The surface this binder covers combines an exposed β-strand with neighboring helices. It belongs to a DUF559 domain-containing protein from Escherichia coli, and the binder is a 79-residue minibinder. All structures and outcomes here are computed, and none has been tested by experiment.

Target sequence: MRDNCKNMIRKRYEHAGLTMYEKLKGVKLIRQYPVDVAGNKYFIDGYDPVNNVAVEIDESHHKRQVKSDAIRQKRIEDYLGCKFFRCAIS

Starting binder: MRVLLEFYSSGIGESYGEPKATATIDIDDDNNATLRVRANSKIPGEIAEEDFNFAKEFARLMKKFHLKEHKKLKKLKAQ

Folding the sequences together gives this model.
């Protein structure tokens, strides 16, 4: 129950951030865009296929300090040749 | 509240875990927003005016959203 409330708040901020990006850039993002890099399955929060940009709204700065997150970003970047745009809200 | 925006270069070869620019938006208890934009001196290029303007508008919209969400949370706690 408490986890569900936290997830709802996170999803509202994620949705808001992606919507703001769409509005300001004049683009449409594909939500939860799946990427499979050699069996490693990832989901990008919002992907712009026209400009090849991966847009991610993170809940906390701590997530970005984790080594596995850096590996994930590099794998996606190498696979798609994309740019990342990241937003952390704390 | 703090919002940290990170702008990365194209991913092939050079965007090695380092953003080319960051923007920090701090919203204080009086709902004033302060925007700071910094370029990474290790990555060639200047911060484009477009990126600065984007960060500014993003901050304005997020401030409005955050105030609305904070008001909702206050109401729920006060019941």
């Amino acid at each position: 129950m408490r986890d569900n409330c936290k997830n709802m708040i996170r999803k509202r901020y994620e949705h808001a951030g992606l919507t703001m990006y769409e509005k300001l850039k004049g683009v449409k993002l594909i939500r939860q865009y799946p990427v499979d890099v050699a069996g490693n399955k990832y989901f990008i929060d919002g992907y712009d296929p026209v400009n090849n940009v991966a847009v991610e709204i993170d809940e906390s700065h701590h997530k970005r300090q984790v080594k596995s997150d850096a590996i994930r970003q590099k794998r996606i970047e190498d696979y798609l040749g994309c740019k990342f745009f990241r937003c952390a809200i704390s | 509240m703090r919002v940290l925006l990170e702008f990365y270069s194209s991913g092939i070869g050079e965007s090695y875990g380092e953003p080319k620019a960051t923007a920090t938006i701090d919203i204080d208890d009086d709902n004033n927003a302060t925007l700071r934009v910094r370029a990474n001196s290790k990555i060639p290029g200047e911060i484009a005016e477009e990126d600065f303007n984007f960060a500014k508008e993003f901050a304005r919209l997020m401030k409005k959203f955050h105030l609305k969400e904070h008001k909702k949370l206050k109401k729920l706690k006060a019941q």

At the start, the binder's first strand pairs through backbone hydrogen bonds with the target strand running from Phe84 to Ser90. The binder's helix lies across the target's helical surface from Arg12 to Lys25. Every substitution below is made in the binder, on the best design so far.

Problem: Strand residue Leu5 rests on the target's Phe85 and Cys87. In the helix, Glu50 grazes target Lys25, while Glu69 forms a salt bridge with target Arg12 and touches Tyr13. What follows from Leu5→Phe, Glu50→Gly and Glu69→Val?

Solution: The modelled interface deteriorates sharply. Phe5 meets target Tyr13, Cys87 and Ile89, Gly50 has no steady contact, and Val69 trades the salt bridge for target Ile9. The strand also changes register, pairing two residues further along the target. Losing the charge pair may hurt, but the three effects cannot be separated.

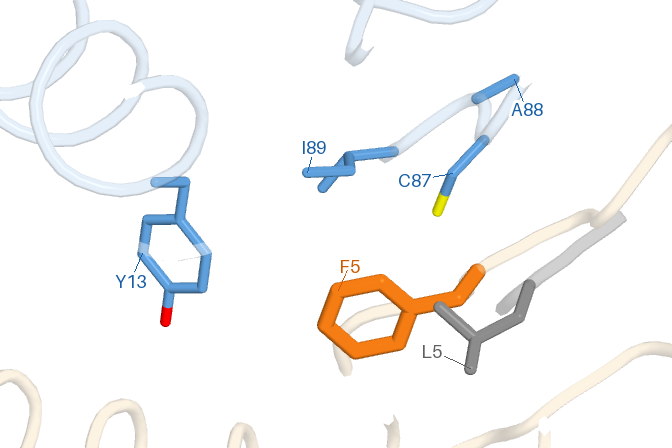
Leu5→Phe near target Tyr13, Cys87 and Ile89, with the old binder laid onto the new pose, the old side chain gray, the new one orange and target residues blue. These views use one predicted model apiece and draw its polar contacts as dashes; the text goes by what most predictions agree on, which may be fewer bonds.

Problem: Val3 brushes target residues Cys87 to Ile89, Leu5 lies on Phe85 and Cys87, and helix residue Phe54 sits among target Tyr21, Leu24, Lys25 and Phe85. How do Val3→Ile, Leu5→Met and Phe54→Leu fare?

Solution: Predicted binding is weaker. Ile3 makes only glancing contact, and Met5 and Leu54 keep their predecessors' partners. Leucine may fill the aromatic site less fully, though the contacts single out no cause.

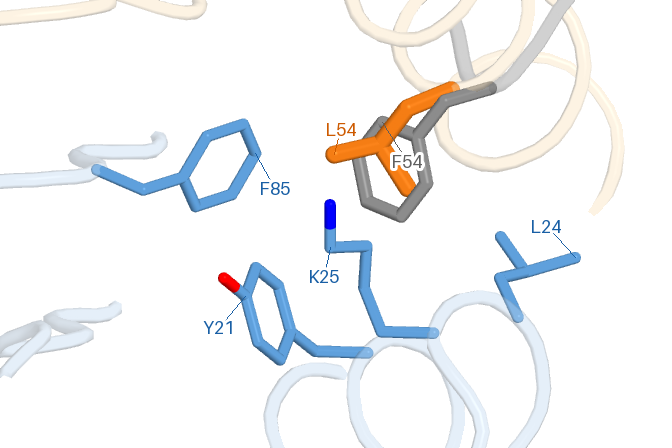
Phe54→Leu among target Tyr21, Leu24, Lys25 and Phe85.

Problem: Met1 skims the target's Ile89 and Ser90, strand residue Phe7 leans on target Phe85, and Glu50 grazes Lys25. What do Met1→Glu, Phe7→Gly and Glu50→Ser do?

Solution: This design ranks far lower. Glu1 and Ser50 make no lasting contact, and Gly7 offers only a backbone hydrogen bond to target Arg86. The binder's Tyr8 loses its bond to target Phe84. Replacing a ring with flexible glycine plausibly loosens the strand, although the other substitutions may contribute.

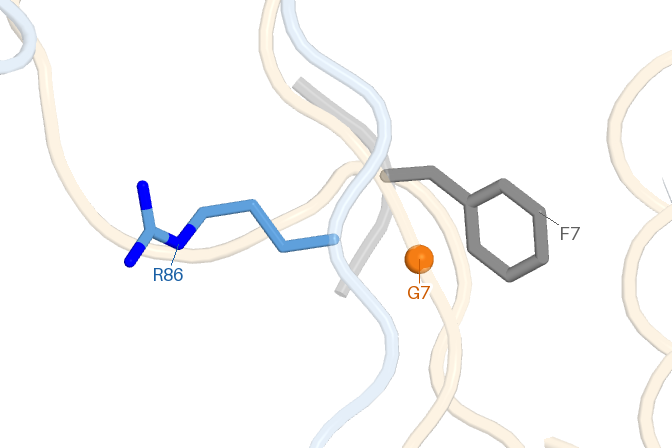
Phe7→Gly beside target Arg86, with the old binder laid onto the new pose.

Problem: Helix residue Phe65 covers the target's Arg12, Tyr13, Ala16 and Met20, His66 hydrogen-bonds to Tyr13, and Leu5 contacts Phe85 and Cys87. Where do Leu5→Tyr, Phe65→Tyr and His66→Tyr leave the design?

Solution: It scores far below the best design so far. Tyr65 keeps the same neighbors, but Tyr66 touches target Tyr13 without the hydrogen bond. Tyr5 lies on target Cys87 and Ile89 as the strand slips register. Added bulk and the missing bond are both possible causes.

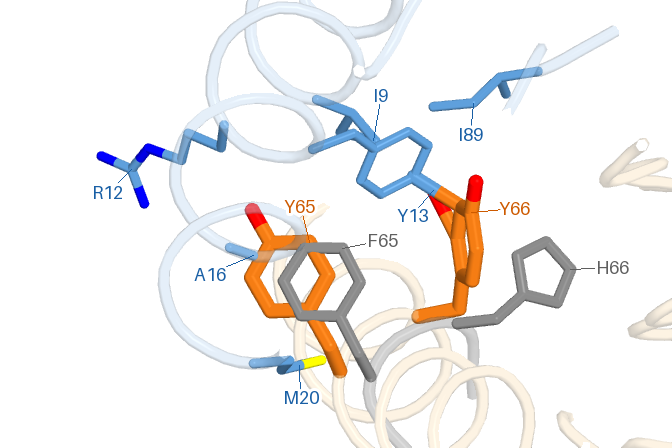
Phe65→Tyr and His66→Tyr near target Arg12, Tyr13, Ala16 and Met20.

Problem: Leu5 sits within the paired strand, against target Phe85 and Cys87. What is the effect of Leu5→Pro alone?

Solution: The design ranks worse. Pro5 only brushes target Cys87, the binder moves, and its Tyr8 and Met62 lose target Gln73 and Tyr13, respectively. Proline lacks leucine's reach and a backbone NH, so it probably suits neither the packing nor the strand.

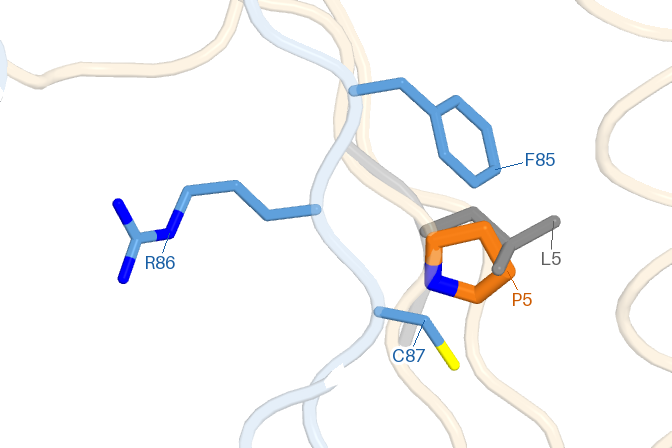
Leu5→Pro beside target Phe85, Arg86 and Cys87.

Problem: Strand residue Leu4 holds the target's Ala88 by a backbone hydrogen bond. How does Leu4→Arg compare?

Solution: Predicted binding is about the same. Arg4 keeps that bond, which does not require a particular side chain, and adds no steady contact.

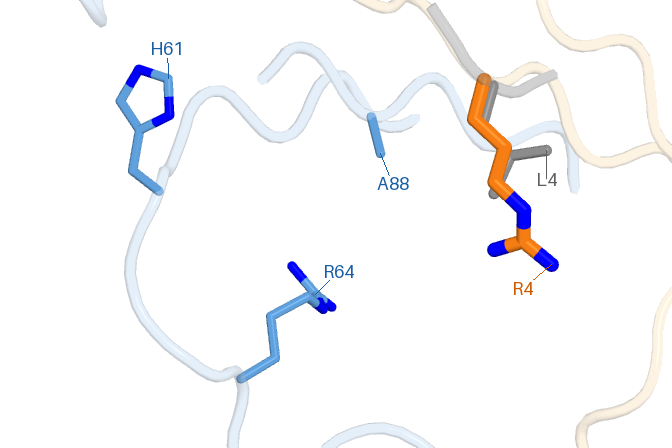
Leu4→Arg near target His61, Arg64 and Ala88.

Problem: Gly11 lies in a binder loop with no regular target partner. Does Gly11→Asp matter?

Solution: The ranking hardly moves. Asp11 also stays clear of the target, so its charge apparently has little to act on.

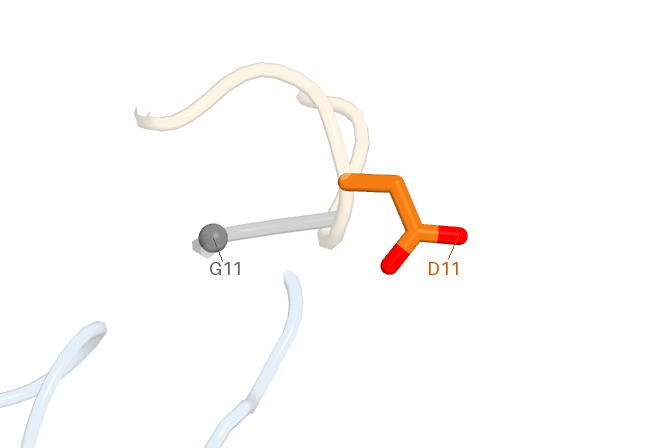
Gly11→Asp, with the old binder laid onto the new pose and no target residue close enough to draw.

Problem: Leu5 touches the target's Phe85 and Cys87. What happens with Leu5→Phe on its own?

Solution: The modelled interface deteriorates. Phe5 keeps both partners, and the binder's Leu4 even gains side-chain contact with target Ala88, so lost contacts are no explanation. With proline also ranking lower, the site seems to prefer leucine's particular size and shape.

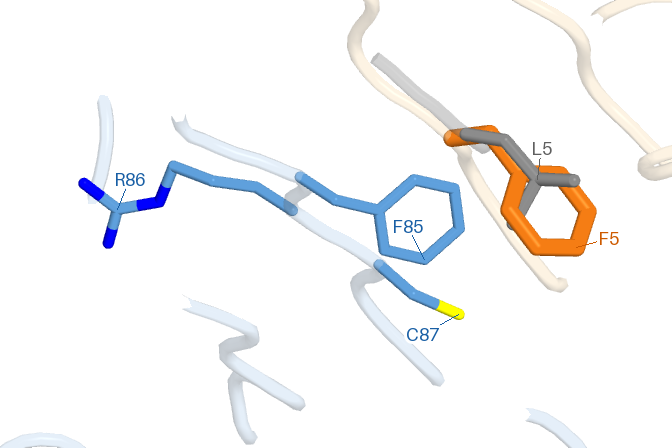
Leu5→Phe beside target Phe85, Arg86 and Cys87.

Problem: The ring of Phe54 is surrounded by target Tyr21, Leu24, Lys25 and Phe85. What comes of Phe54→Ala?

Solution: Weaker binding is predicted. Ala54 only just reaches target Leu24 and Lys25. The binder's Asp51 gains a salt bridge to Lys25 and its Phe58 reaches target Tyr21, but these apparently cannot replace a large nonpolar side chain.

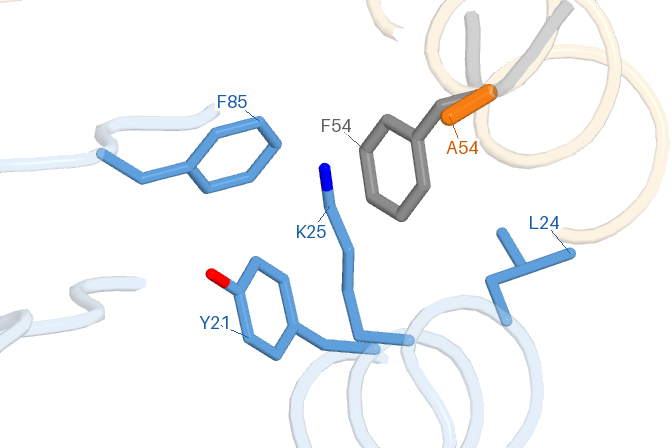
Phe54→Ala among target Tyr21, Leu24, Lys25 and Phe85.

Problem: Along the binder's helix, Glu57 touches target Leu24, Leu61 touches Met20 and Leu24, and Glu69 pairs with Arg12 beside Tyr13. How do Glu57→Ala, Leu61→Met and Glu69→Asp compare?

Solution: The design scores about level with the best design so far. Ala57 and Met61 keep the same partners, and Asp69 retains the salt bridge while hydrogen-bonding to target Tyr13. Preserving nonpolar contact and negative charge seems sufficient. The strand slips register here too, so slipping need not be costly.

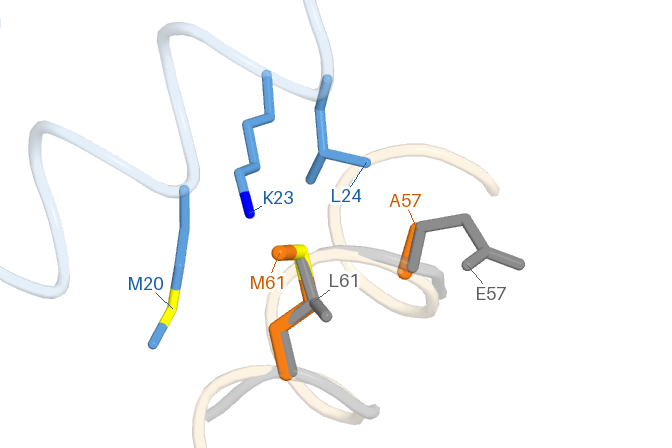
Leu61→Met and Glu57→Ala near target Met20, Lys23 and Leu24.

Problem: Loop residue Ser15 has no steady target contact, Glu57 touches target Leu24, and Glu69 contacts Arg12 and Tyr13. What results from Ser15→Glu, Glu57→Pro and Glu69→Asp?

Solution: The design ranks far worse, and the binder cannot be placed reliably, leaving its contacts unknown. Asp69 was tolerated in the previous design, so suspicion falls on proline disrupting the helix, though Glu15 cannot be excluded.

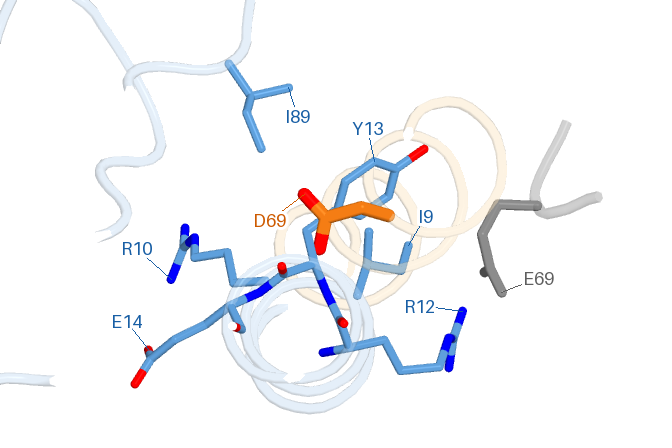
Glu69→Asp near target Arg12 and Tyr13, with the variant laid onto the earlier design's pose.

Problem: Leu4 is linked to target Ala88 through its backbone. What does Leu4→Asn bring?

Solution: The modelled interface improves, and this becomes the best design so far, carrying Asn4 forward. The backbone bond is unchanged, so the contacts do not explain the gain. A small polar side chain may suit the vicinity of target His61 and Arg64 better than leucine or the long, positive arginine.

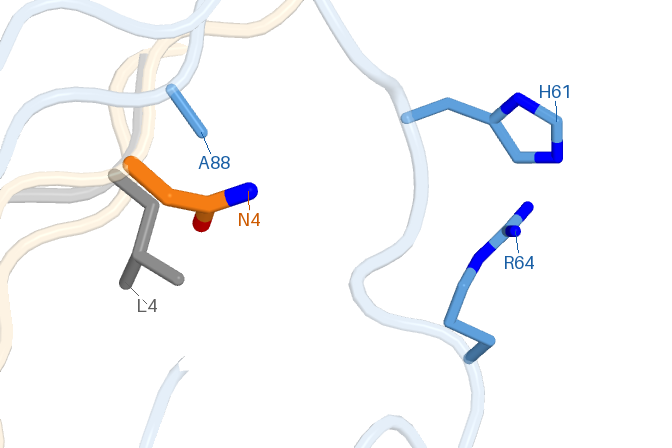
Leu4→Asn near target His61, Arg64 and Ala88.

Problem: Val3 now rests on target Ile89. Tyr8 contacts target Gln73, Phe84 and Arg86, with a backbone bond to Phe84, while Lys20, in the binder's second strand, has no steady partner. How do Val3→Gln, Tyr8→Ile and Lys20→Phe fare?

Solution: Predicted binding is stronger, and all three join Asn4 in the best design so far. Gln3 stays on target Ile89, Ile8 lies against Arg86 and bonds to its backbone, and Phe20 reaches target Phe85. The register moves, pairing Asn4 with target Ser90 and Glu6 with Ala88. The added aromatic contact and isoleucine's preference for strands may favor this arrangement, but no single substitution can be credited.

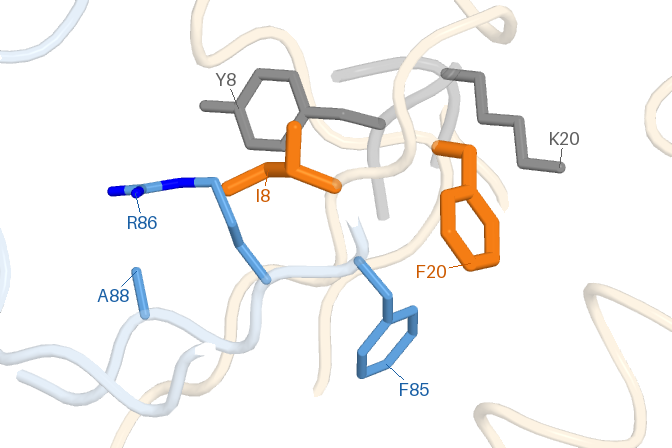
Tyr8→Ile and Lys20→Phe near target Phe85, Arg86 and Ala88, with the old binder laid onto the new pose.

Problem: Glu57 and Leu61 share target Leu24, Leu61 also touches Met20, and Glu69 pairs with Arg12 and touches Tyr13. What follows from Glu57→Lys, Leu61→Phe and Glu69→Tyr?

Solution: This design scores below the best design so far. Lys57 keeps target Leu24, but Phe61 leaves it, contacting Ala16 and Met20. Tyr69 lies against target Arg12 with a hydrogen bond in place of the salt bridge. The binder's Met62 loses target Met20, and its Tyr16 loses Val66 and Arg86. Lost charge pairing and disturbed packing could each contribute.

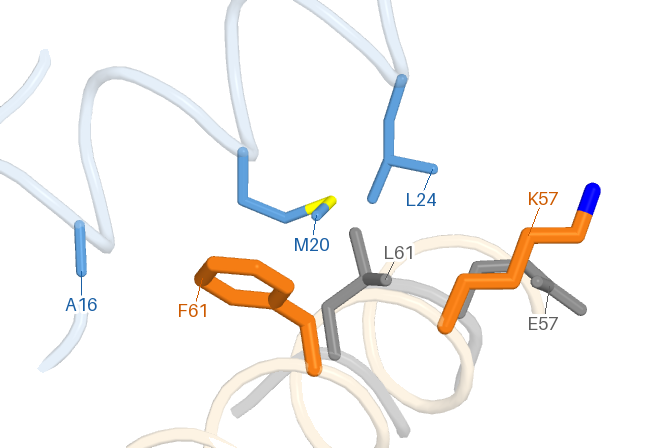
Leu61→Phe and Glu57→Lys near target Ala16, Met20 and Leu24.

Problem: Asn4 bonds to the backbone of target Ser90, Phe7 covers Phe85 and Cys87, and Glu57 touches Leu24. What do Asn4→Met, Phe7→Leu and Glu57→Leu do?

Solution: Predicted binding is much weaker. Leu57 keeps its partner, but Met4 and Leu7 lose steady contact, and Gln3 and Leu5 leave target Ile89. The binder repositions, with its Ala23 now bonding to the backbone of target Arg86. The ring at position 7 may have helped seat the first strand, though its role is not isolated.

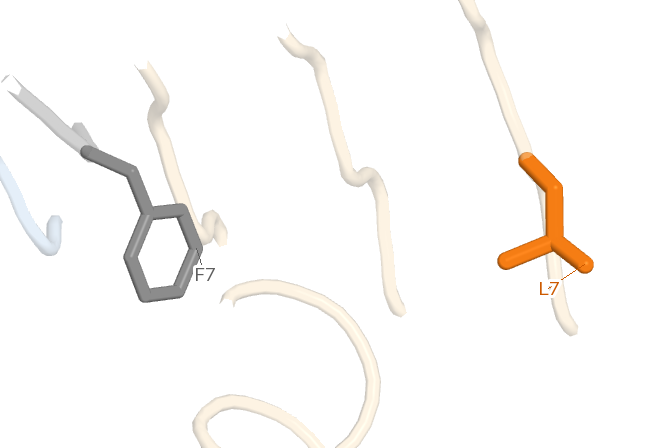
Phe7→Leu, with the old binder laid onto the new pose and no target residue close enough to draw.

Problem: Glu6 bonds to the backbone of target Ala88, Phe7 lies on Phe85 and Cys87, and Ile8 bonds to and rests against Arg86. Where do Glu6→Ala, Phe7→Ser and Ile8→Val lead?

Solution: The modelled interface deteriorates greatly. The strand slides again: Ala6, Ser7 and Val8 make backbone bonds to target Ser90, Ile89 and Ala88, respectively, and Val8 touches Cys87. Gln3, Asn4 and Leu5 lose target contacts. Backbone pairing can evidently form in several registers, and larger side chains probably help select among them.

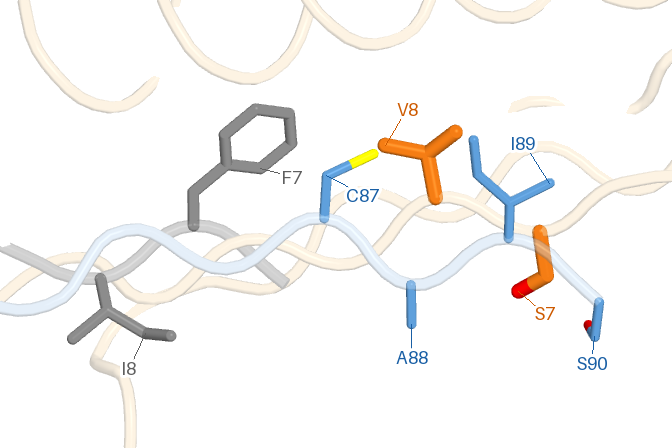
Ile8→Val and Phe7→Ser along target Cys87, Ala88, Ile89 and Ser90, with the old binder laid onto the new pose.

The best design overall carries Val3→Gln, Leu4→Asn, Tyr8→Ile and Lys20→Phe. It ranks far higher than the start, and its interface is predicted with confidence.

Final binder: MRQNLEFISSGIGESYGEPFATATIDIDDDNNATLRVRANSKIPGEIAEEDFNFAKEFARLMKKFHLKEHKKLKKLKAQ

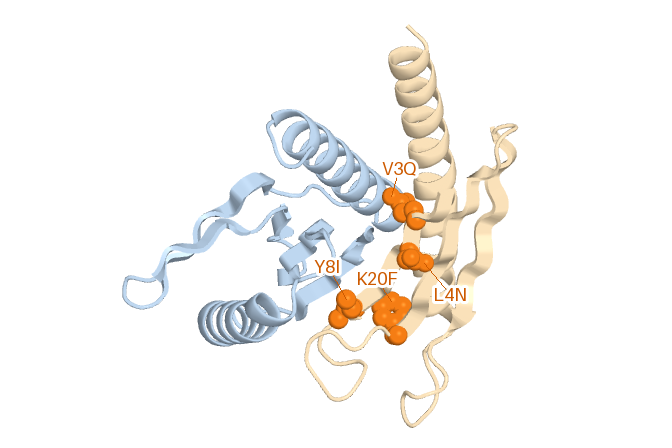
The whole final complex, with the target pale blue, the binder pale orange and side chains that differ from the start as orange spheres.

Against this target, the predictions favor a paired strand backed by nonpolar side chains. Binder positions 4, 6, 8 and 10 bond to the backbone of target Ser90, Ala88, Arg86 and Phe84, with asparagine preferred at position 4. Leu5, Phe7 and Phe20 cover target Phe85, Cys87 and Ile89. In the loop, Ser10 also hydrogen-bonds to target Glu77 and Tyr16 lies against the helix from Val66 to Gln73, though neither was varied.

On the binder's helix, the predictions favor a large aromatic residue at 54 and a flexible nonpolar one, leucine or methionine, at 61. Phe58, Met62 and Phe65 complete the cover from target Tyr13 to Leu24. His66 hydrogen-bonds to target Tyr13, and an acid at 69 complements Arg12.

The predictions argue against proline or phenylalanine at position 5 and against shrinking Phe54. Evidence from combined substitutions also cautions against removing the ring at 7, dropping the negative charge at 69, or placing proline in the helix.